Q: What is the starting design, and how does it sit on its target?

The target is large ribosomal subunit protein bL21c: MLYAIIEASGKQLWIEPGFFYDLNRIEANPGDSIFFERVLLVKNNEEILVGNPCLSRVKVEATVLRHLRAKKVLVYKMKPKKGTRLKQGHRQDLTRIMINSIHINNKVVTK

The binder is a nanobody: QVQLVESGGGLVQAGGSLRLSCAASESLSSLNSMGWFRQAPGPEREFVATIDLTEFILYYRNSVKGRFTISRDNAKNTVYLQMNNMKPEDTAVYYCAASYRPYTLRAEDFAYWGQGTQVTVSS

Predicted structure:
């Protein structure tokens, strides 16, 4: 079992090679390569590497797939008096990425 | 006002290596993006590699991925571009750039630019 925990989009993400994830909008083009340097943990079968706080020789490679917007979400703003509601539509700009591989000491780790 | 000073350019044979440096006049912690663009003959500067300094996400142009490595030294307020296995098509003027915008590799988002350094790769 091979996975990592990274810091991206202001949160911690559990990621596995071969899966895609949606992040806050990144100003990059589809097909561009990105590498995440803030890697907190890597699980490689029975071995666990834990950072302090980050693993300095680990990077996670990803490819930008496309840009999209999240489904519309209604946001209620309640005024405390008279029960007045204010509805506001919001769609967050996102970038879908594919996790390609985890690199330790510049070498790709395989399952 | 951020001032950027590049160094390390020059002439190299194909397959060789060069390391570019870009010293910033203020702390890297106050900037959100830094990186390298290049211009061969033509009107536009081409993205090469940038780093987002808020979340440490590295961006590479696909043609340089695996050959070039962007890095930083916060103590020296310096960003580096290690260029390995260089090819004649890498010949260009290389510019360091900086931005207060995070998550970008687009030249129009970079407000501060160095003077440029010539890199020439001979066959």
């Amino acid at each position: 079992m091979l996975y990592a925990i990274i810091e991206a989009s202001g949160k911690q993400l559990w990621i596995e090679p071969g899966f895609f994830y949606d992040l806050n909008r990144i100003e990059a083009n589809p097909g561009d390569s990105i590498f995440f340097e803030r890697v907190l943990l890597v699980k490689n079968n029975e071995e666990i590497l834990v950072g302090n706080p980050c693993l300095s020789r680990v990077k996670v490679e990803a490819t930008v797939l496309r840009h999209l917007r999240a489904k519309k979400v209604l946001v209620y703003k309640m005024k405390p008096k008279k029960g007045t509601r204010l509805k506001q539509g919001h769609r967050q700009d996102l970038t879908r990425i594919m996790i390609n591989s985890i690199h330790i000491n510049n070498k790709v780790v395989t399952k | 006002q951020v001032q950027l000073v590049e160094s390390g350019g020059g002439l190299v044979q194909a397959g060789g290596s060069l390391r570019l440096s870009c010293a910033a006049s203020e702390s890297l912690s106050s900037l959100n993006s830094m990186g390298w663009f290049r211009q061969a003959p033509g009107p536009e500067r081409e993205f090469v590699a940038t780093i987002d300094l808020t979340e440490f996400i590295l961006y590479y142009r696909n043609s340089v991925k695996g050959r070039f490595t962007i890095s930083r030294d916060n103590a020296k307020n310096t960003v580096y571009l290690q260029m390995n296995n260089m090819k004649p098509e890498d010949t260009a003027v290389y510019y360091c750039a900086a931005s207060y915008r995070p998550y970008t590799l687009r030249a129009e988002d970079f407000a501060y630019w160095g003077q440029g350094t010539q890199v020439t790769v001979s066959s």

A: All structures and outcomes here are computed, not measured. Numbering is sequential along each chain. The nanobody's CDR2 pairs backbone to backbone with target Phe35 and Glu37, while CDR3 lies against target Glu27 and Ala28. This design is the first baseline.

Q: Does aspartate in place of Glu55, with tyrosine in place of Leu58, both in CDR2, undermine the baseline?

A: No, predicted binding improves greatly, and both mutations are kept. Tyr58 retains the backbone bond to target Phe35, trading leucine's packing on Phe35 and Lys59 for packing and a hydrogen bond with Glu37, which suits a hydroxyl-bearing ring. The shorter Asp55 still bonds to target Ser9 but leaves Ala8 and Gly10.

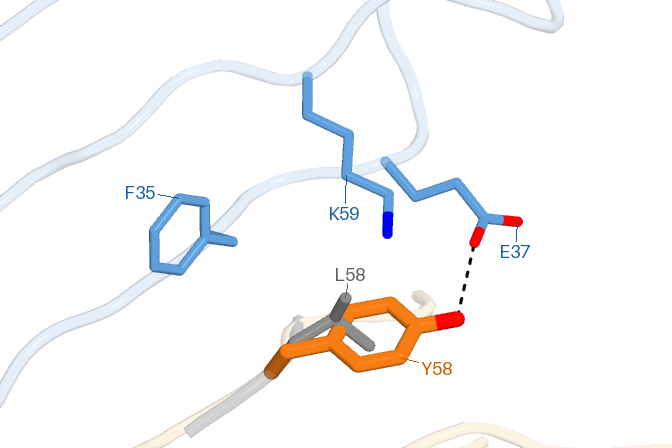
Tyrosine in place of Leu58 by target Phe35, Glu37 and Lys59, with the old side chain gray, the new orange and the target blue. Each close-up shows one of several predicted models, with close polar atoms joined by dashes; some don't hold up in repeat predictions, and the text doesn't count them.

Q: Would tryptophan in place of CDR2's Phe56, with arginine in place of CDR3's Leu105, improve the design?

A: No, it is a large predicted setback, with no reliable pose. Phe56 rests on target Glu37 and Arg38, and Leu105 on Glu27 and Ala28. Either larger replacement may fit poorly.

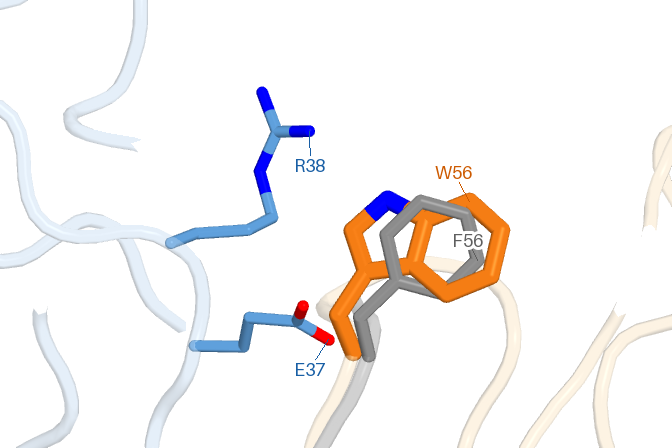
Tryptophan in place of Phe56 by target Glu37 and Arg38.

Q: Is glycine in place of Phe56, with leucine in place of Tyr58, neutral?

A: No, it is predicted to be very harmful, and the placement is uncertain. Both rings that cover target Glu37 are removed, and glycine may loosen the paired backbone.

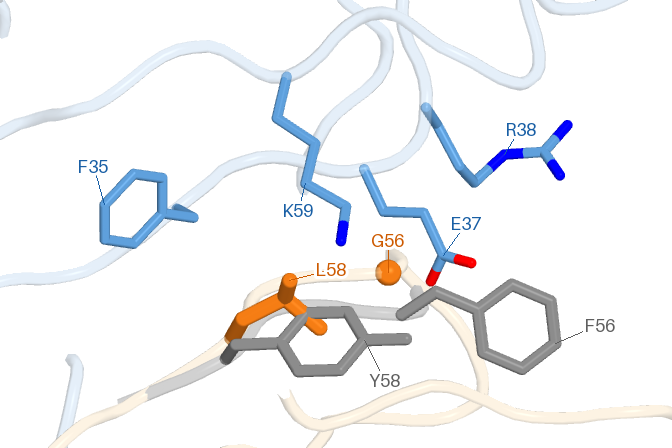
Glycine at 56 and leucine at 58 by target Phe35, Glu37, Arg38 and Lys59.

Q: What is expected from tyrosine in place of Asp55 and asparagine in place of Phe56?

A: Probably weaker binding. Tyr55 spreads over target Glu7, Ser9, Gly10 and Arg38, but Asn56 no longer packs on Arg38, and framework Arg72 loses its salt bridge to target Glu37. The added contact apparently fails to compensate.

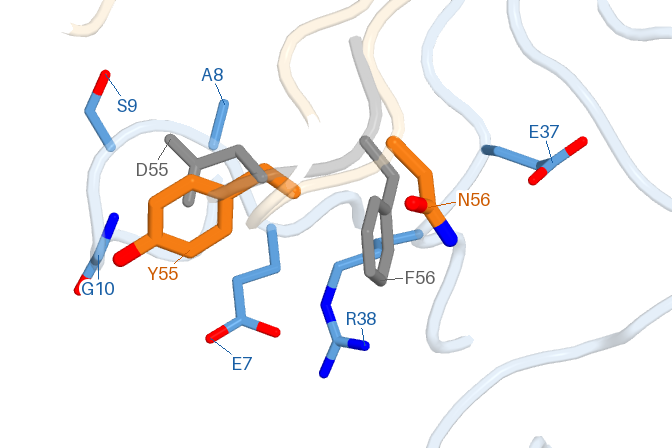
Tyrosine at 55 and asparagine at 56 by target residues 7–10, Glu37 and Arg38.

Q: Does asparagine in place of Asp55, with phenylalanine in place of CDR3's Tyr103, weaken the baseline?

A: Yes, predicted binding falls sharply. Asn55 loses the bond to target Ser9, perhaps because a neutral amide is a weaker acceptor than a carboxylate. Phe103 keeps its backbone bond to target Glu27 but stops packing on Ile26.

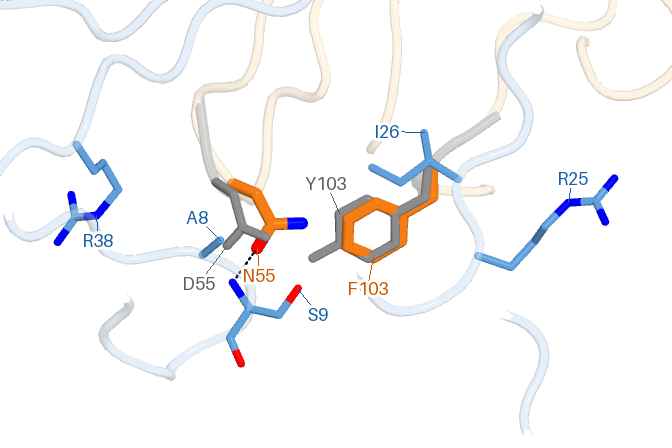
Asparagine at 55 and phenylalanine at 103 near target Ser9, Ile26 and Arg38.

Q: Would valine in place of CDR2's Thr54, with lysine in place of Tyr103, be an upgrade?

A: Yes, a predicted improvement, and both carry forward. Lys103 gives up target Ile26 and Glu27 to hydrogen-bond with Ser9, and Asp55 gains another bond to that serine. Framework Asn62 gains a bond to target Asp32, though Leu105 loses its backbone bond to Glu27. Neither residue at 54 makes steady contact, so its contribution is unclear.

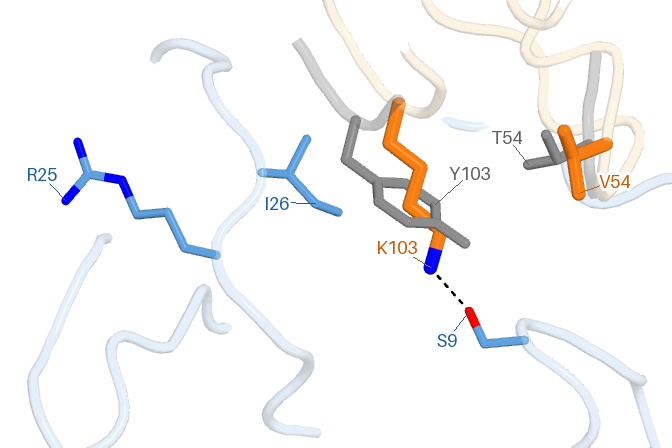
Valine at 54 and lysine at 103, with target Ser9, Arg25 and Ile26.

Q: Does aspartate in place of Tyr58, with threonine in place of Lys103, leave binding unchanged?

A: No, the predicted loss is large, without a dependable pose. Aspartate would put a negative charge where tyrosine bonds to target Glu37, and threonine is probably too short to reach Ser9.

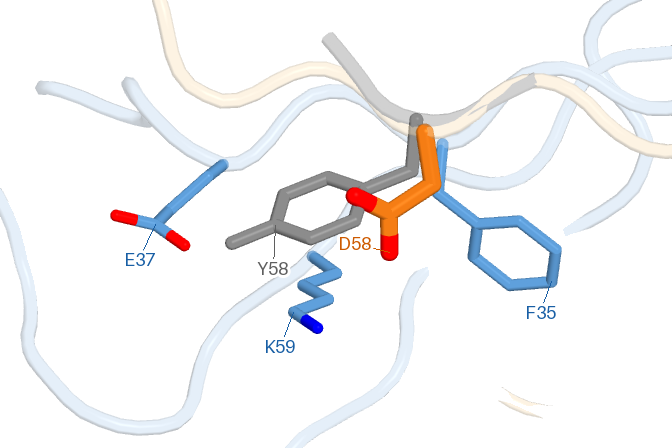
Aspartate in place of Tyr58, overlaid on the earlier pose by target Phe35, Glu37 and Lys59.

Q: What is the outlook for glutamine in place of Asp55 and aspartate in place of Phe56?

A: Binding is likely much weaker, and no clear pose emerges. Glutamine removes the short carboxylate at target Ser9, while aspartate replaces a packing ring with a charge that Glu37 may repel.

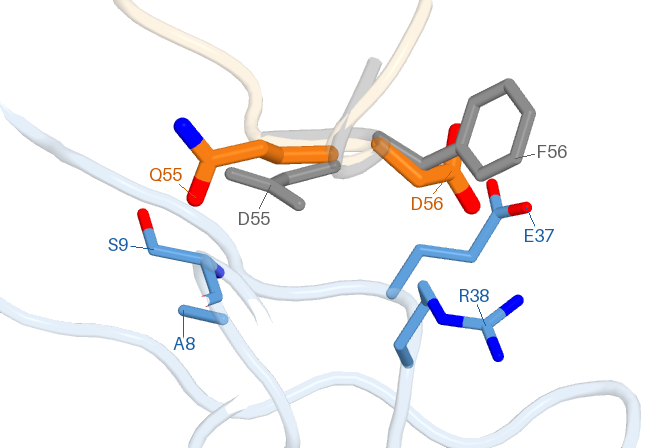
Glutamine at 55 and aspartate at 56, overlaid on the earlier pose by target Ala8, Ser9, Glu37 and Arg38.

Q: Does serine in place of Asp55, with glycine in place of Tyr58, compromise the baseline?

A: Yes, severely in the prediction, leaving the placement unresolved. Serine may not reproduce aspartate's bonds to target Ser9, and glycine has no side chain to cover Phe35 and Glu37.

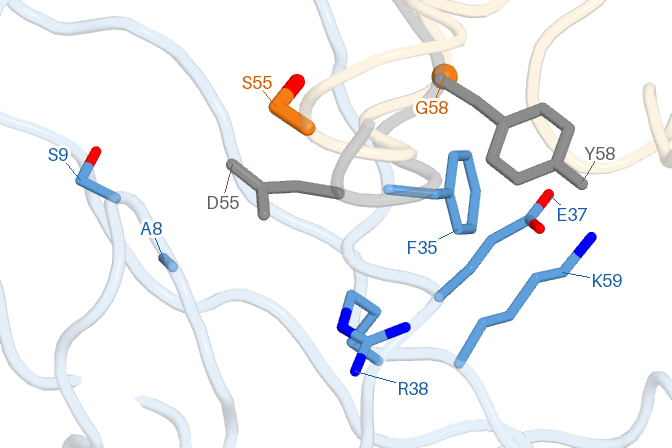
Serine at 55 and glycine at 58 near target Ser9, Phe35 and Glu37.

Q: Would histidine in place of Phe56, with glutamate in place of CDR3's Asp109, be a step forward?

A: Yes, predicted binding improves, and this variant becomes the baseline. His56 preserves the backbone bond and the packing on target Glu37 and Arg38, while its polar ring adds a hydrogen bond to Glu37. That plausibly explains the gain, though the mutation at 109, with no steady contact before or after, is not tested separately.

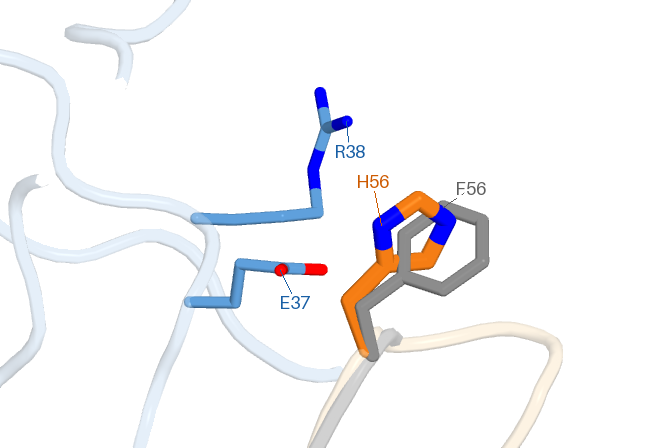
Histidine in place of Phe56 by target Glu37 and Arg38.

Q: Is leucine in place of Asp55, with asparagine in place of Lys103, a neutral change?

A: No, it is computed to be strongly detrimental. Both hydrogen-bond links to target Ser9 disappear. Leucine's side chain cannot form such bonds, and the shorter Asn103 only grazes target Glu27.

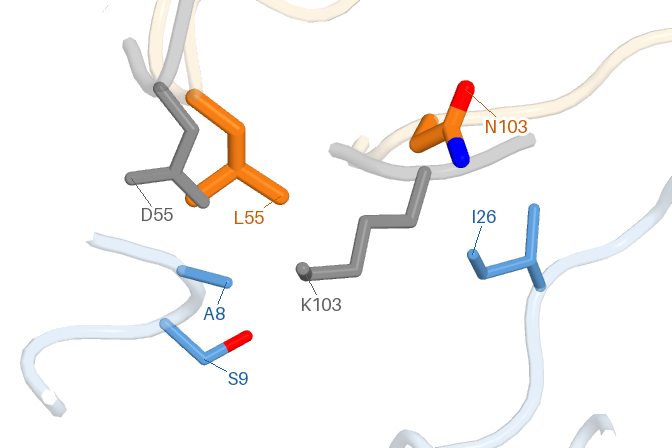
Leucine at 55 and asparagine at 103 by target Ala8, Ser9 and Ile26.

Q: How should glutamate in place of His56, with serine in place of CDR2's Tyr59, fare?

A: Far worse, by prediction. Glu56 forms a salt bridge with target Arg38 but sits near the like-charged Glu37, which loses its side-chain links to binder Tyr58 and Arg72. Ser59 also gives up tyrosine's packing on target Ile26 and Ile34.

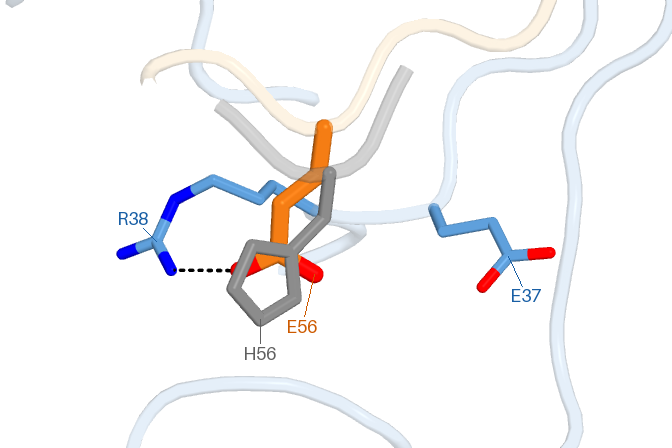
Glutamate in place of His56 by target Glu37 and Arg38.

Q: Does isoleucine in place of Asp55, with tryptophan in place of CDR2's Ile57, undercut the baseline?

A: Yes, predicted binding drops steeply, with no trustworthy pose. Isoleucine's side chain cannot bond to target Ser9, and tryptophan may be too bulky where Ile57 meets Phe36.

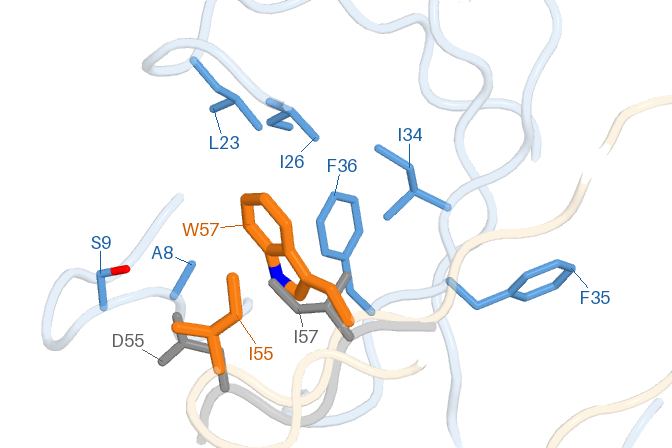
Isoleucine at 55 and tryptophan at 57 near target Ser9, Ile34 and Phe36.

Q: Would valine in place of Ile57, with isoleucine in place of Tyr59, improve matters?

A: No, it is a predicted setback. Val57 still packs on target Phe36, but Ile59 only brushes Ile26 and Ile34, suggesting that hydrophobicity without tyrosine's reach is insufficient. Asp55 also loses one bond to target Ser9.

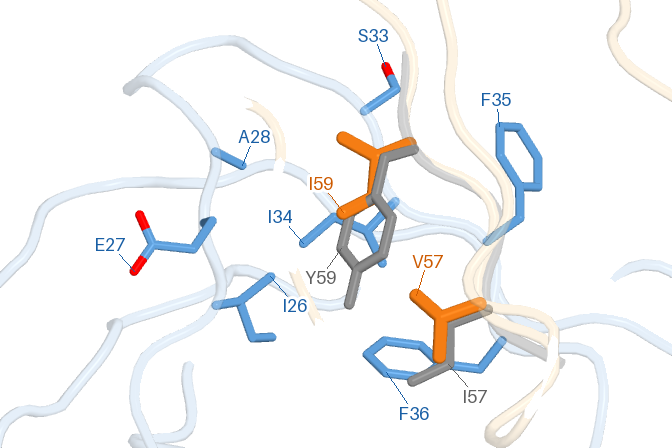
Valine at 57 and isoleucine at 59 near target Ile26, Ile34 and Phe36.

Q: Is leucine in place of Tyr58, with glycine in place of Leu105, neutral for binding?

A: No, a large loss is predicted, and the pose is uncertain. Leucine lacks the hydroxyl to bond with target Glu37, and glycine removes the side chain resting on Glu27 and Ala28.

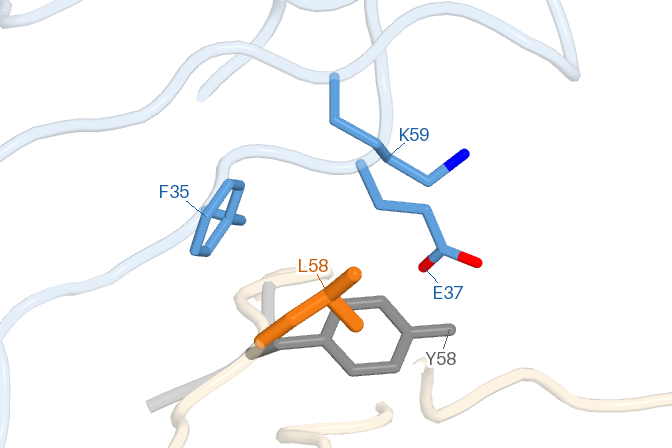
Leucine in place of Tyr58 by target Phe35, Glu37 and Lys59.

Q: What is predicted for glutamate in place of Ile57 and asparagine in place of Tyr59?

A: Much weaker binding, with no settled placement. The original residues cover target Phe36, Ile26 and Ile34, a hydrophobic patch that probably suits neither a charge nor a short amide.

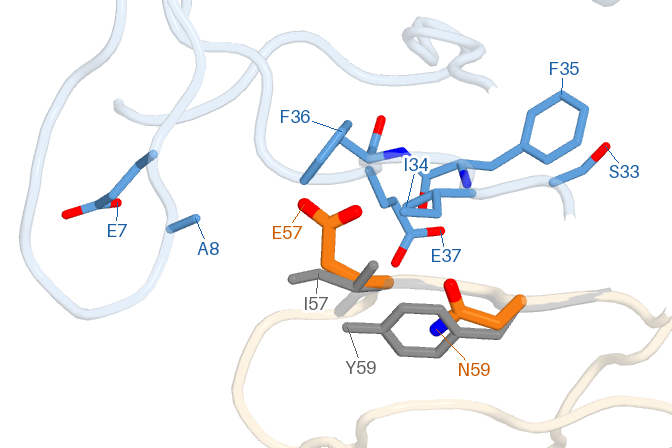
Glutamate at 57 and asparagine at 59, overlaid on the earlier pose near target Ile34 and Phe36.

Q: Does threonine in place of Asp55, with alanine in place of Lys103, undermine the baseline?

A: Yes, by a wide predicted margin. Both positions lose target Ser9 and make no steady contact. Residues 57–59 gain packing on target Ile34, Lys59 and Ala28, but it apparently cannot offset the lost hydrogen bonds.

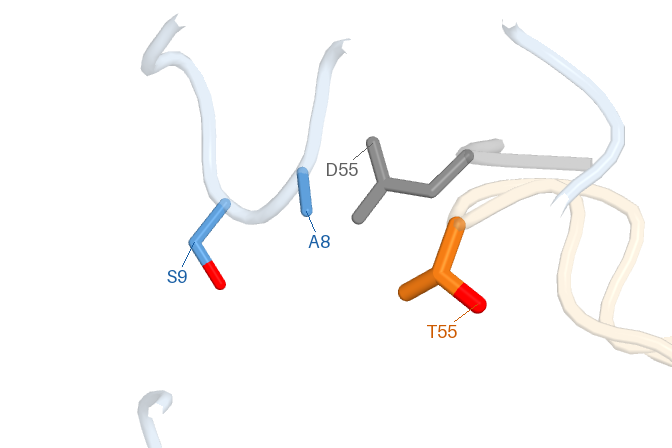
Threonine in place of Asp55 by target Ala8 and Ser9.

Q: Which design is best overall?

A: The one carrying Val54, Asp55, His56, Tyr58, Lys103 and Glu109. It has a confidently modelled interface and is predicted to bind far better than the start.

Its sequence is: QVQLVESGGGLVQAGGSLRLSCAASESLSSLNSMGWFRQAPGPEREFVATIDLVDHIYYYRNSVKGRFTISRDNAKNTVYLQMNNMKPEDTAVYYCAASYRPKTLRAEEFAYWGQGTQVTVSS

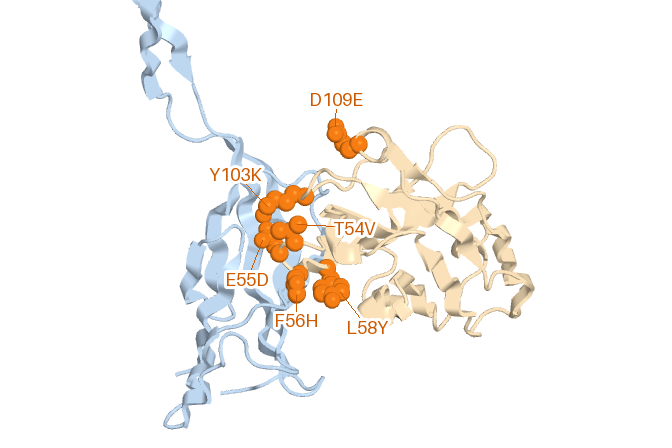
The final complex, with the target pale blue, the binder pale orange and the changed side chains as orange spheres.

Q: What does this target want from a binder?

A: The predictions favor backbone pairing with target Ser33, Phe35 and Glu37 through binder residues 60, 58 and 56. Around Glu37, they favor hydrogen-bonding rings, His56 and Tyr58, supported by Arg72's salt bridge. At target Ser9, they favor a short carboxylate at 55 and a long donor such as lysine at 103. Hydrophobic cover comes from Ile57 on target Phe36, Tyr59 on Ile26 and Ile34, and Leu105 on Ala28.

Because mutations come in pairs, individual effects remain inferences. Still, the predictions argue against replacing Asp55, placing acids at 56 or 58, shrinking the rings at 58 and 59, or putting charge or extra bulk at 57.